# Designing a nanobody against HypC

The target is HypC from Clostridia, a chaperone that helps assemble hydrogenases. The binding site combines a largely hydrophobic helical face, neighbouring strands and both ends of the chain.

Target sequence: MCVALPGKIVELNGNLATVDFNGNKVVADSGLVNVAIGDNVLVHAGCIIQKMDDKLANEMNELFNEIEGLSI

Starting nanobody: QVQLQESGGGSVQPGGSLTLSCAASGYTSNIFLMGWFRQAPGKENEGVAAIFEIDGATTYADSVKGRFTISRDNAKDTVYLRMNSLKPEDTAIYYCASFQLDLEEQRLLKYWGQGTQVTVSS

Structure prediction before any mutation:
Amino acid sequence: MCVALPGKIVELNGNLATVDFNGNKVVADSGLVNVAIGDNVLVHAGCIIQKMDDKLANEMNELFNEIEGLSI
Amino acid sequence: QVQLQESGGGSVQPGGSLTLSCAASGYTSNIFLMGWFRQAPGKENEGVAAIFEIDGATTYADSVKGRFTISRDNAKDTVYLRMNSLKPEDTAIYYCASFQLDLEEQRLLKYWGQGTQVTVSS
Repeated sequence: MCVALPGKIVELNGNLATVDFNGNKVVADSGLVNVAIGDNVLVHAGCIIQKMDDKLANEMNELFNEIEGLSI
Repeated sequence: QVQLQESGGGSVQPGGSLTLSCAASGYTSNIFLMGWFRQAPGKENEGVAAIFEIDGATTYADSVKGRFTISRDNAKDTVYLRMNSLKPEDTAIYYCASFQLDLEEQRLLKYWGQGTQVTVSS
């Protein structure tokens, strides 16, 4: 996973977080960012790199939908 | 807070090549994505190519895959779009865009250039 996508934390186990991307669950390293279950996060290269509120997560999802339009 | 300047547009014959550049200036440290979009006469704006700051990953519209290449000069906050094998349907105004995260305000900041015309005609 080279491209950052917004996801939601659904499980924490030590420095590992399970992040849900619209039903696709991926384990990411949470050691760089303090996170909690329910947080919206950006994941890059298996690491959580950014926490965001619901409004920003929605704006990011809208942008990624525009970018997905690049793959017609 | 970010200013984008496109250059490199022009007129070419079908099969020709052009390279567009977009220089970003101002507060560029929070850019997470830069890209090219285009708008042909009478059509909606469509994405062409994008490049992610963090890892340099690229994505392309299906209509340009194999013909266009987006790249970035990390030292100058400049992205390029090399366009090969140009077709008349590539005729459009091409816009550079940058997308930044404002962590304090929890906002996605979108900045657009003024556009550069690309015309492909025989």

Residues are numbered sequentially along each chain, without an antibody numbering scheme. All structures here are computer models, and their effects on binding are predicted rather than measured. Each step alters the parent, meaning the best design so far, and substitutions always refer to the binder.

## The helical face and CDR2

Step 1. In CDR3, Phe99 rests on target Leu63, while Leu108 touches target Glu59 and Leu63 and hydrogen-bonds to Glu59 through its backbone. What does F99M/L108D do?

Result: The pair is predicted to diminish binding, so the parent stays. The model cannot place this variant reliably. Losing a ring and putting a carboxylate near Glu59 could both be costly.

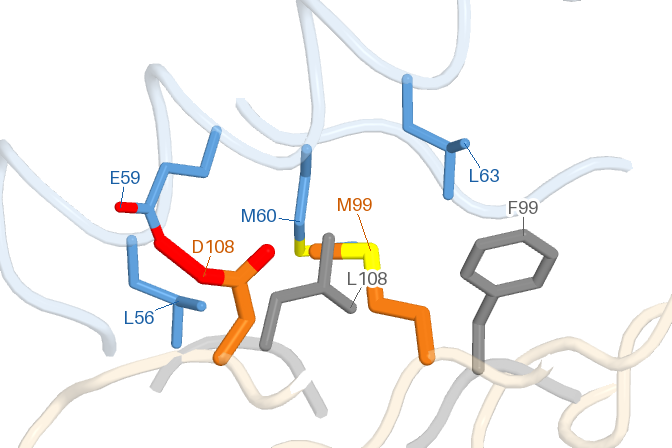
L108D/F99M near target Leu56, Glu59, Met60 and Leu63, with old side chains gray, new ones orange and target residues blue. Each close-up shows one of several predicted models, with close polar atoms joined by dashes; the text goes by what most predictions agree on, which may be fewer bonds.

Step 2. Ile54 in CDR2 lies against target His44, and Arg107 in CDR3 grazes target Leu56 and Glu59. How does I54L/R107Q compare?

Result: Predicted binding is essentially unchanged, and the parent is kept. Leu54 adds target Ala4, but binder Asp55 leaves His44 and Gln107 only brushes Leu56. These small shifts may cancel.

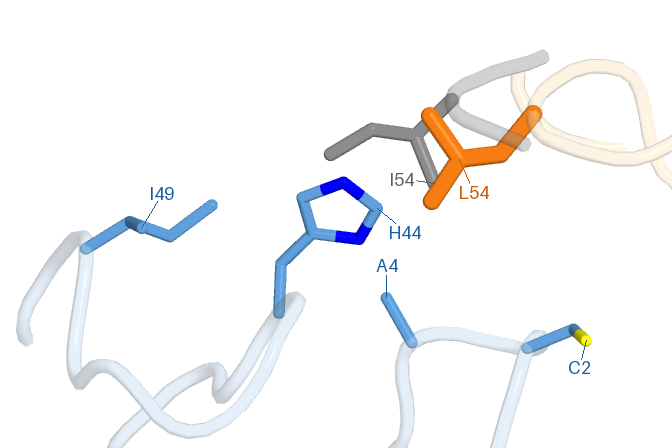
I54L beside target Cys2, Ala4, His44 and Ile49.

Step 3. Ala57 in CDR2 skims target Cys2, while Lys110 in CDR3 has no lasting partner. What follows from A57S/K110R?

Result: These substitutions are predicted to boost binding, and both enter the parent. Arg110 forms a salt bridge with target Glu66, whereas Ser57 makes no stable contact. Arginine's longer reach is a plausible cause, though neither change is tested alone.

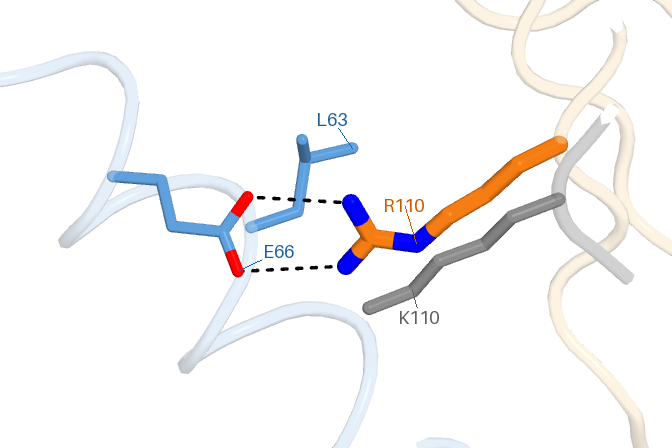
K110R beside target Leu63 and Glu66.

Step 4. Glu105 in CDR3 makes no sustained contact with HypC. Does reversing its charge with E105R matter?

Result: Binding is predicted to stay about level, so Glu105 remains. Arg105 finds no partner either, which probably explains the indifference.

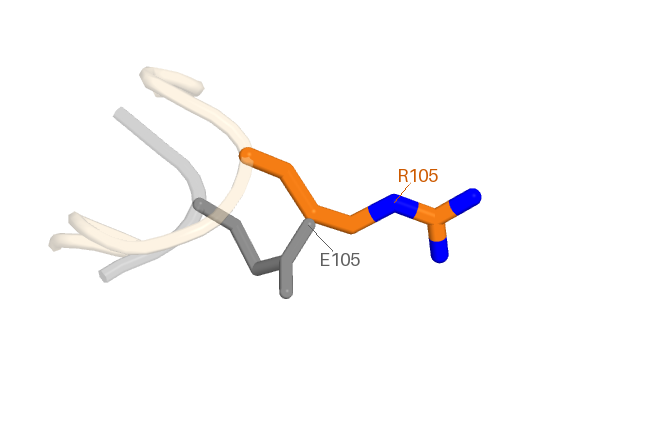
E105R, with no target residue near enough to draw.

Step 5. Ala50 in CDR2 lightly touches target Leu70. What happens with A50T?

Result: A large boost in binding is predicted, and Thr50 joins the parent. It only grazes target Ile67 and Leu70, but elsewhere binder Phe32 gains target Leu42, and binder Thr59 and Lys65 engage target Ser71. The branched side chain may help seat the target's C-terminal tail.

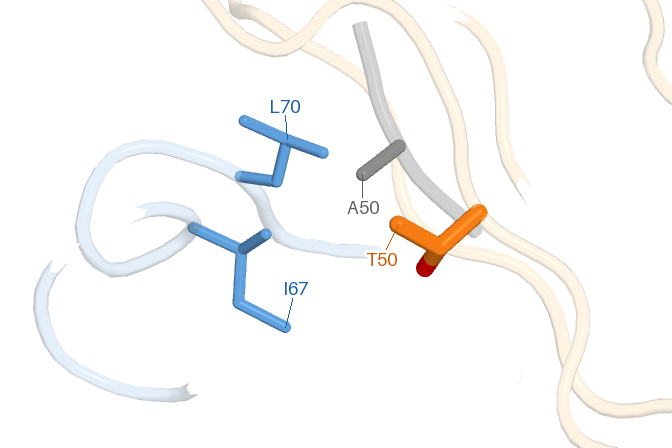
A50T beside target Ile67 and Leu70.

## The strands and the charged residues of the helix

Step 6. Ile54 now sits against target His44 and Ile49, and Leu103 in CDR3 against target Gln50. What is the effect of I54E/L103R?

Result: Together they are predicted to diminish binding sharply, and neither is kept. Arg103 hydrogen-bonds to Gln50, but Glu54 hardly reaches His44 and Ile49, and binder Phe32 loses target Val3. The new bond apparently cannot repay the lost packing.

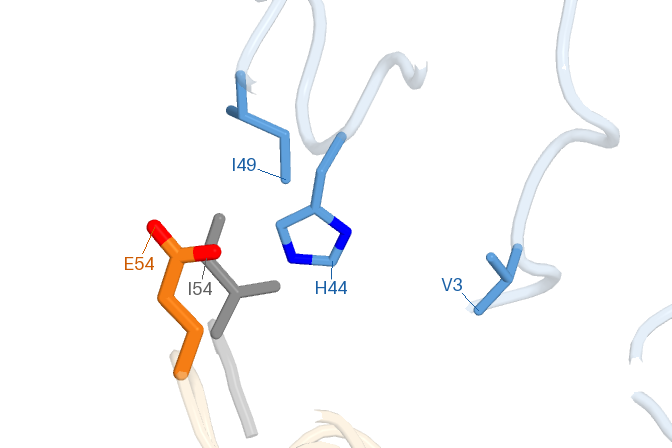
I54E near target Val3, His44 and Ile49.

Step 7. Glu105 grazes target Lys55. Arg107 lies near that same positive residue and forms a salt bridge with target Glu59, as Arg110 does with target Glu66. How does E105Y/R107K/R110H fare?

Result: The prediction is greatly diminished binding, leaving the parent in place. Tyr105 and His110 lack steady partners, and Lys107 only brushes target Leu56 and Glu59. Losing both salt bridges is a likely cause, but the substitutions cannot be separated.

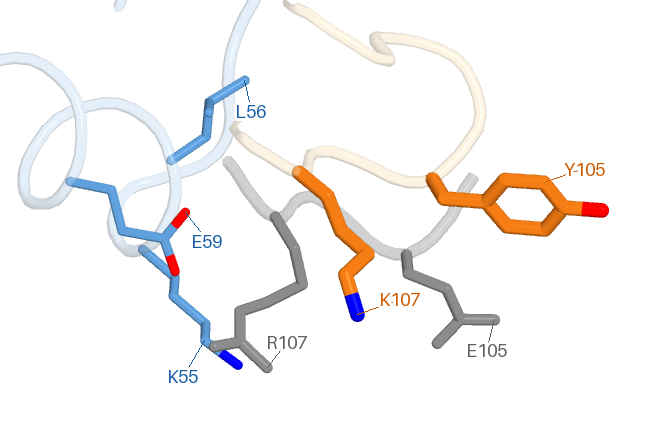
R107K/E105Y near target Lys55, Leu56 and Glu59.

Step 8. Arg110 pairs with target Glu66. What does R110I do alone?

Result: It is predicted to diminish binding greatly and is dropped. Ile110 holds no contact, and binder Phe32, Leu33 and Leu108 lose target Leu42, Leu63 and Met60 respectively. In this parent, the salt bridge may steady the surrounding packing.

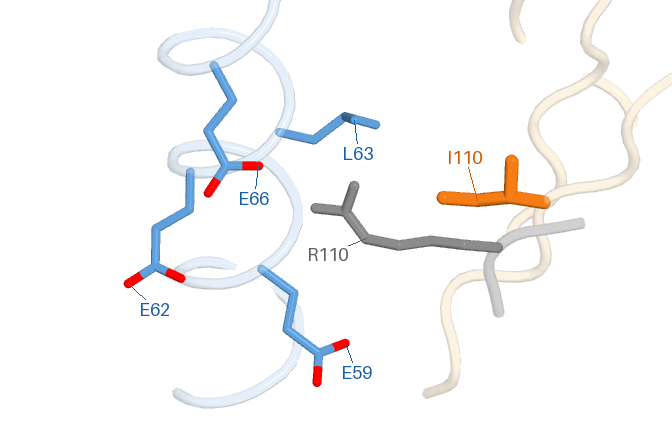
R110I near target Glu59, Glu62, Leu63 and Glu66.

Step 9. Ile54 covers target His44 and Ile49. What about I54E by itself?

Result: Diminished binding is predicted, so the parent stands. Glu54 keeps His44 but gives up Ile49, seemingly trading away hydrophobic contact without gaining a hydrogen bond. The steeper fall in step 6 suggests that Arg103 carries a separate cost.

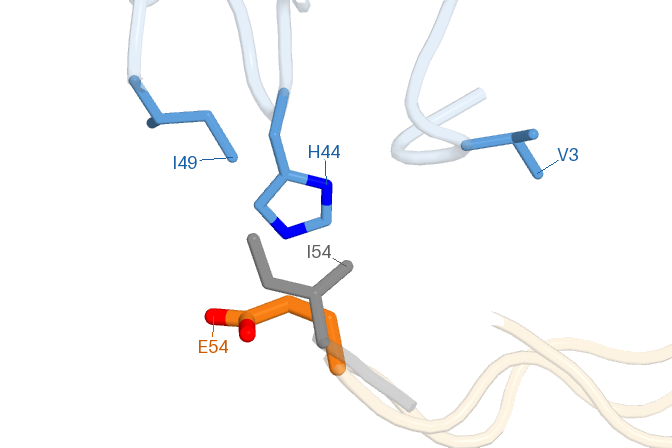
I54E alone, near target Val3, His44 and Ile49.

Step 10. With Ile54 on target His44 and Ile49, and Leu103 on target Gln50, what comes of I54D/L103F?

Result: This combination is predicted to diminish binding and is set aside. Phe103 spreads across target Leu42, Gln50, Met52 and Leu56, but the short Asp54 only skims target Val3 and His44. Binder Phe32, Asp55 and Leu108 each lose a contact, perhaps outweighing the ring's gains.

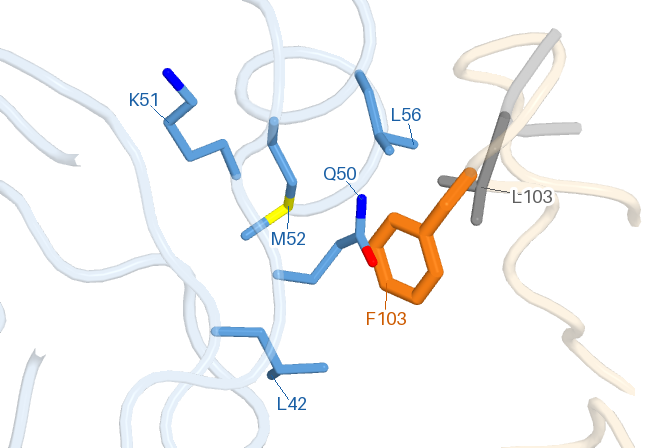
L103F among target Leu42, Gln50, Lys51, Met52 and Leu56.

Step 11. Arg110 bridges to target Glu66. How does the aromatic substitution R110Y compare?

Result: Binding is predicted to diminish steeply, and Arg110 stays. Tyr110 merely grazes target Glu59, while binder Phe32 loses target Leu42 and framework Phe37 loses target Ile67. A neutral ring seems unable to replace the charge pair.

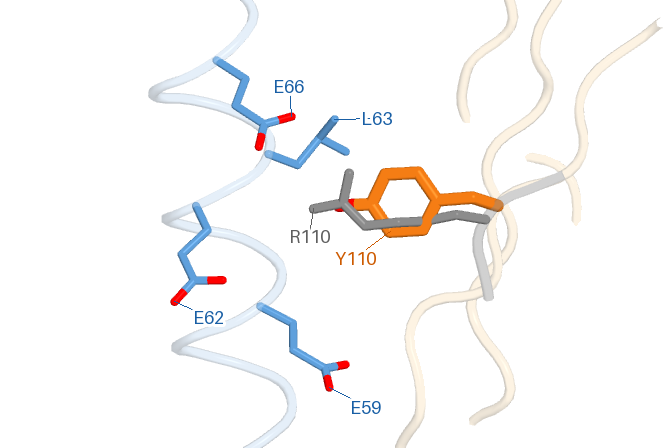
R110Y near target Glu59, Glu62, Leu63 and Glu66.

## The target's termini and the CDR3 contacts

Step 12. Phe32 in CDR1 nestles among target Val3, Leu42, Met60, Leu63 and Phe64. Ile54 touches target His44 and Ile49, and Arg110 pairs with target Glu66. What does F32Y/I54E/R110S do?

Result: The trio is predicted to boost binding and becomes the parent. Tyr32 retains Met60, Leu63 and Phe64 and hydrogen-bonds to the backbone of target Ala4. Glu54 now hydrogen-bonds to His44, and binder Asp55 and Leu103 gain bonds to the backbone of target Cys2 and to target Gln50, respectively. Ser110 has no steady partner.

This network may offset the lost salt bridge and some lost packing. Since I54E alone is unfavorable, its value appears to depend on context, and no single substitution can take the credit.

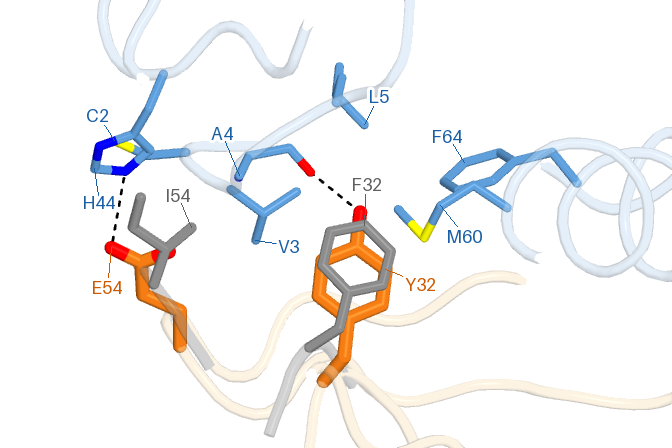
F32Y/I54E among target Cys2, Val3, Ala4, Leu5, His44, Met60 and Phe64.

Step 13. Thr50 now rests on target Ile67. What does the reversion T50A do?

Result: Reverting is predicted to diminish binding strongly, so Thr50 stays. Ala50 still touches Ile67, but binder Phe52, Asp55 and Thr59 lose target Met1, Cys2 and Ser71 respectively. As in step 5, threonine seems to work by positioning other contacts.

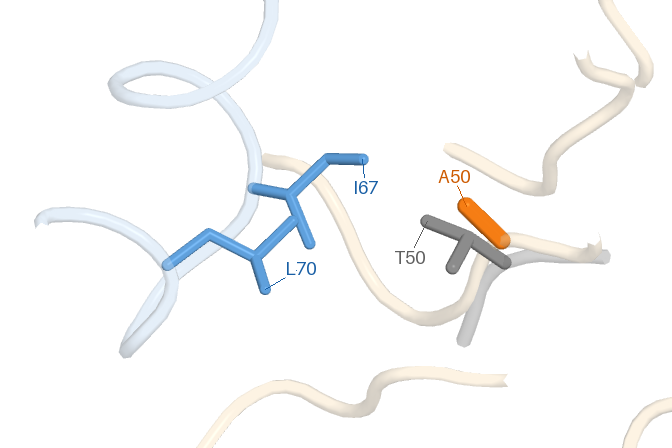
T50A beside target Ile67 and Leu70.

Step 14. Glu54 touches target Val3 and hydrogen-bonds to target His44. What follows from E54Y?

Result: Predicted binding is much diminished, and Glu54 is retained. Tyr54 lies against target His44 and Ile49, but the His44 bond disappears, as does binder Asp55's bond to target Cys2. In this parent, the polar network appears to matter more than regaining Ile49.

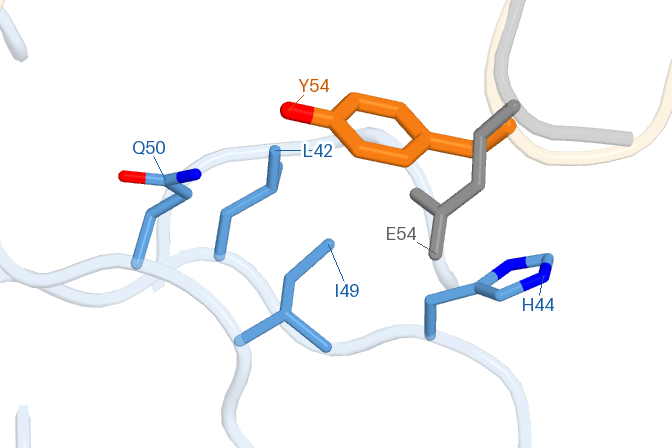
E54Y near target Leu42, His44, Ile49 and Gln50, with the old binder laid onto the new pose.

Step 15. In CDR3, Phe99 contacts target Leu63 and Leu101 contacts target Leu56. How does F99A/L101I fare?

Result: The pair is predicted to diminish binding severely and is discarded. No dependable binding geometry emerges. Removing the ring may leave a cavity, though isoleucine's different branching could also contribute.

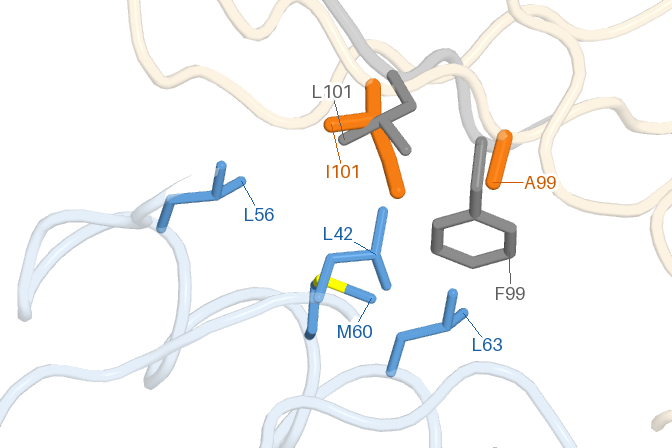
L101I/F99A near target Leu42, Leu56, Met60 and Leu63.

Step 16. Leu103 lies against target Gln50 and hydrogen-bonds to it through its own backbone. What does L103T change?

Result: A large drop in binding is predicted, so leucine stays. Thr103 still touches Gln50 but loses the bond, while binder Gln106 and Asp55 lose theirs to the backbones of target Lys51 and Cys2. Branching close to the main chain may reshape the loop.

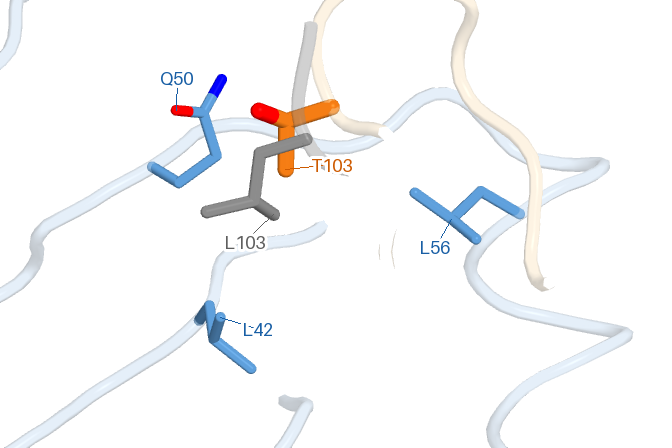
L103T near target Leu42, Gln50 and Leu56.

Step 17. Asp55 bonds to the backbone of target Cys2, and Phe99 touches target Leu63. Leu108 covers target Glu59, Met60 and Leu63, with a backbone bond to Glu59. What is the effect of D55S/F99L/L108I?

Result: These substitutions are predicted to diminish binding greatly, and the parent stands. The variant's placement is too uncertain to read contacts from. All three variants lacking Phe99 share this problem, which implicates the ring, although each carries other changes.

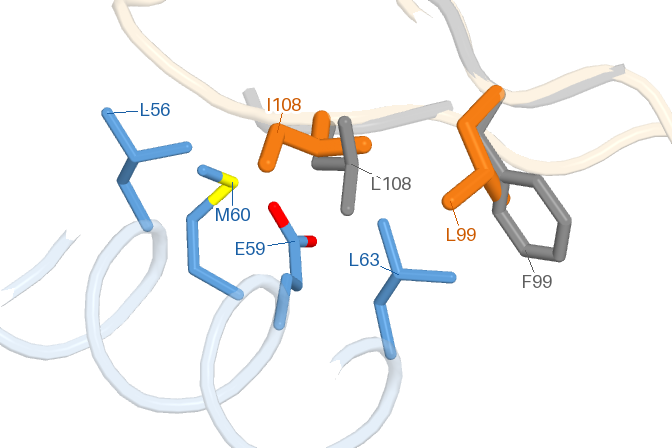
L108I/F99L near target Leu56, Glu59, Met60 and Leu63, with the variant laid onto the earlier design's pose.

## What HypC wants from a binder

The best design comes from step 12 and carries F32Y/A50T/I54E/A57S/K110S relative to the start. It is predicted to boost binding greatly over the starting nanobody, with moderate confidence in the modelled interface.

Its sequence: QVQLQESGGGSVQPGGSLTLSCAASGYTSNIYLMGWFRQAPGKENEGVATIFEEDGSTTYADSVKGRFTISRDNAKDTVYLRMNSLKPEDTAIYYCASFQLDLEEQRLLSYWGQGTQVTVSS

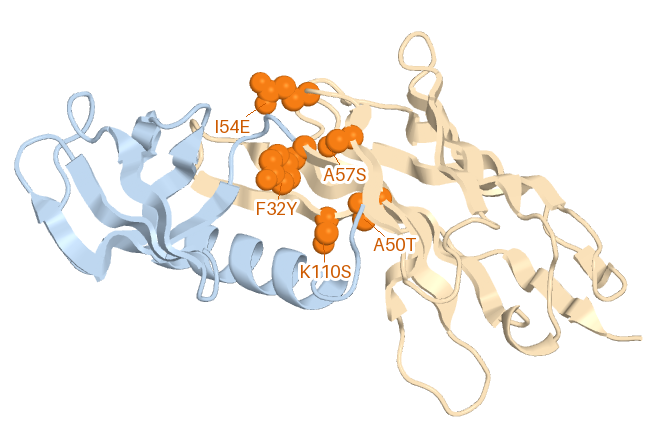
The whole complex, with the target pale blue, the binder pale orange and side chains that differ from the start shown as orange spheres.

The predictions favor hydrophobic cover for target Leu56, Met60, Leu63 and Phe64, supplied by binder Tyr32, Phe99, Leu101 and Leu108. Around it they favor hydrogen bonds: binder Tyr32 and Asp55 to the target's N-terminal backbone, Glu54 to target His44, and Leu103's backbone to target Gln50. The clearest single gain is binder Thr50, a small branched side chain near target Ile67 and Leu70.

Binder Arg107 supplies a positive partner for target Glu59. At binder position 110, arginine is favored over isoleucine or tyrosine, yet serine is accommodated alongside Tyr32 and Glu54.

The predictions argue against alanine at binder position 50, threonine at 103, tyrosine in place of Glu54, and Glu54 introduced alone. They also suggest caution in replacing Phe99 or Leu108, although those positions are only varied in combinations.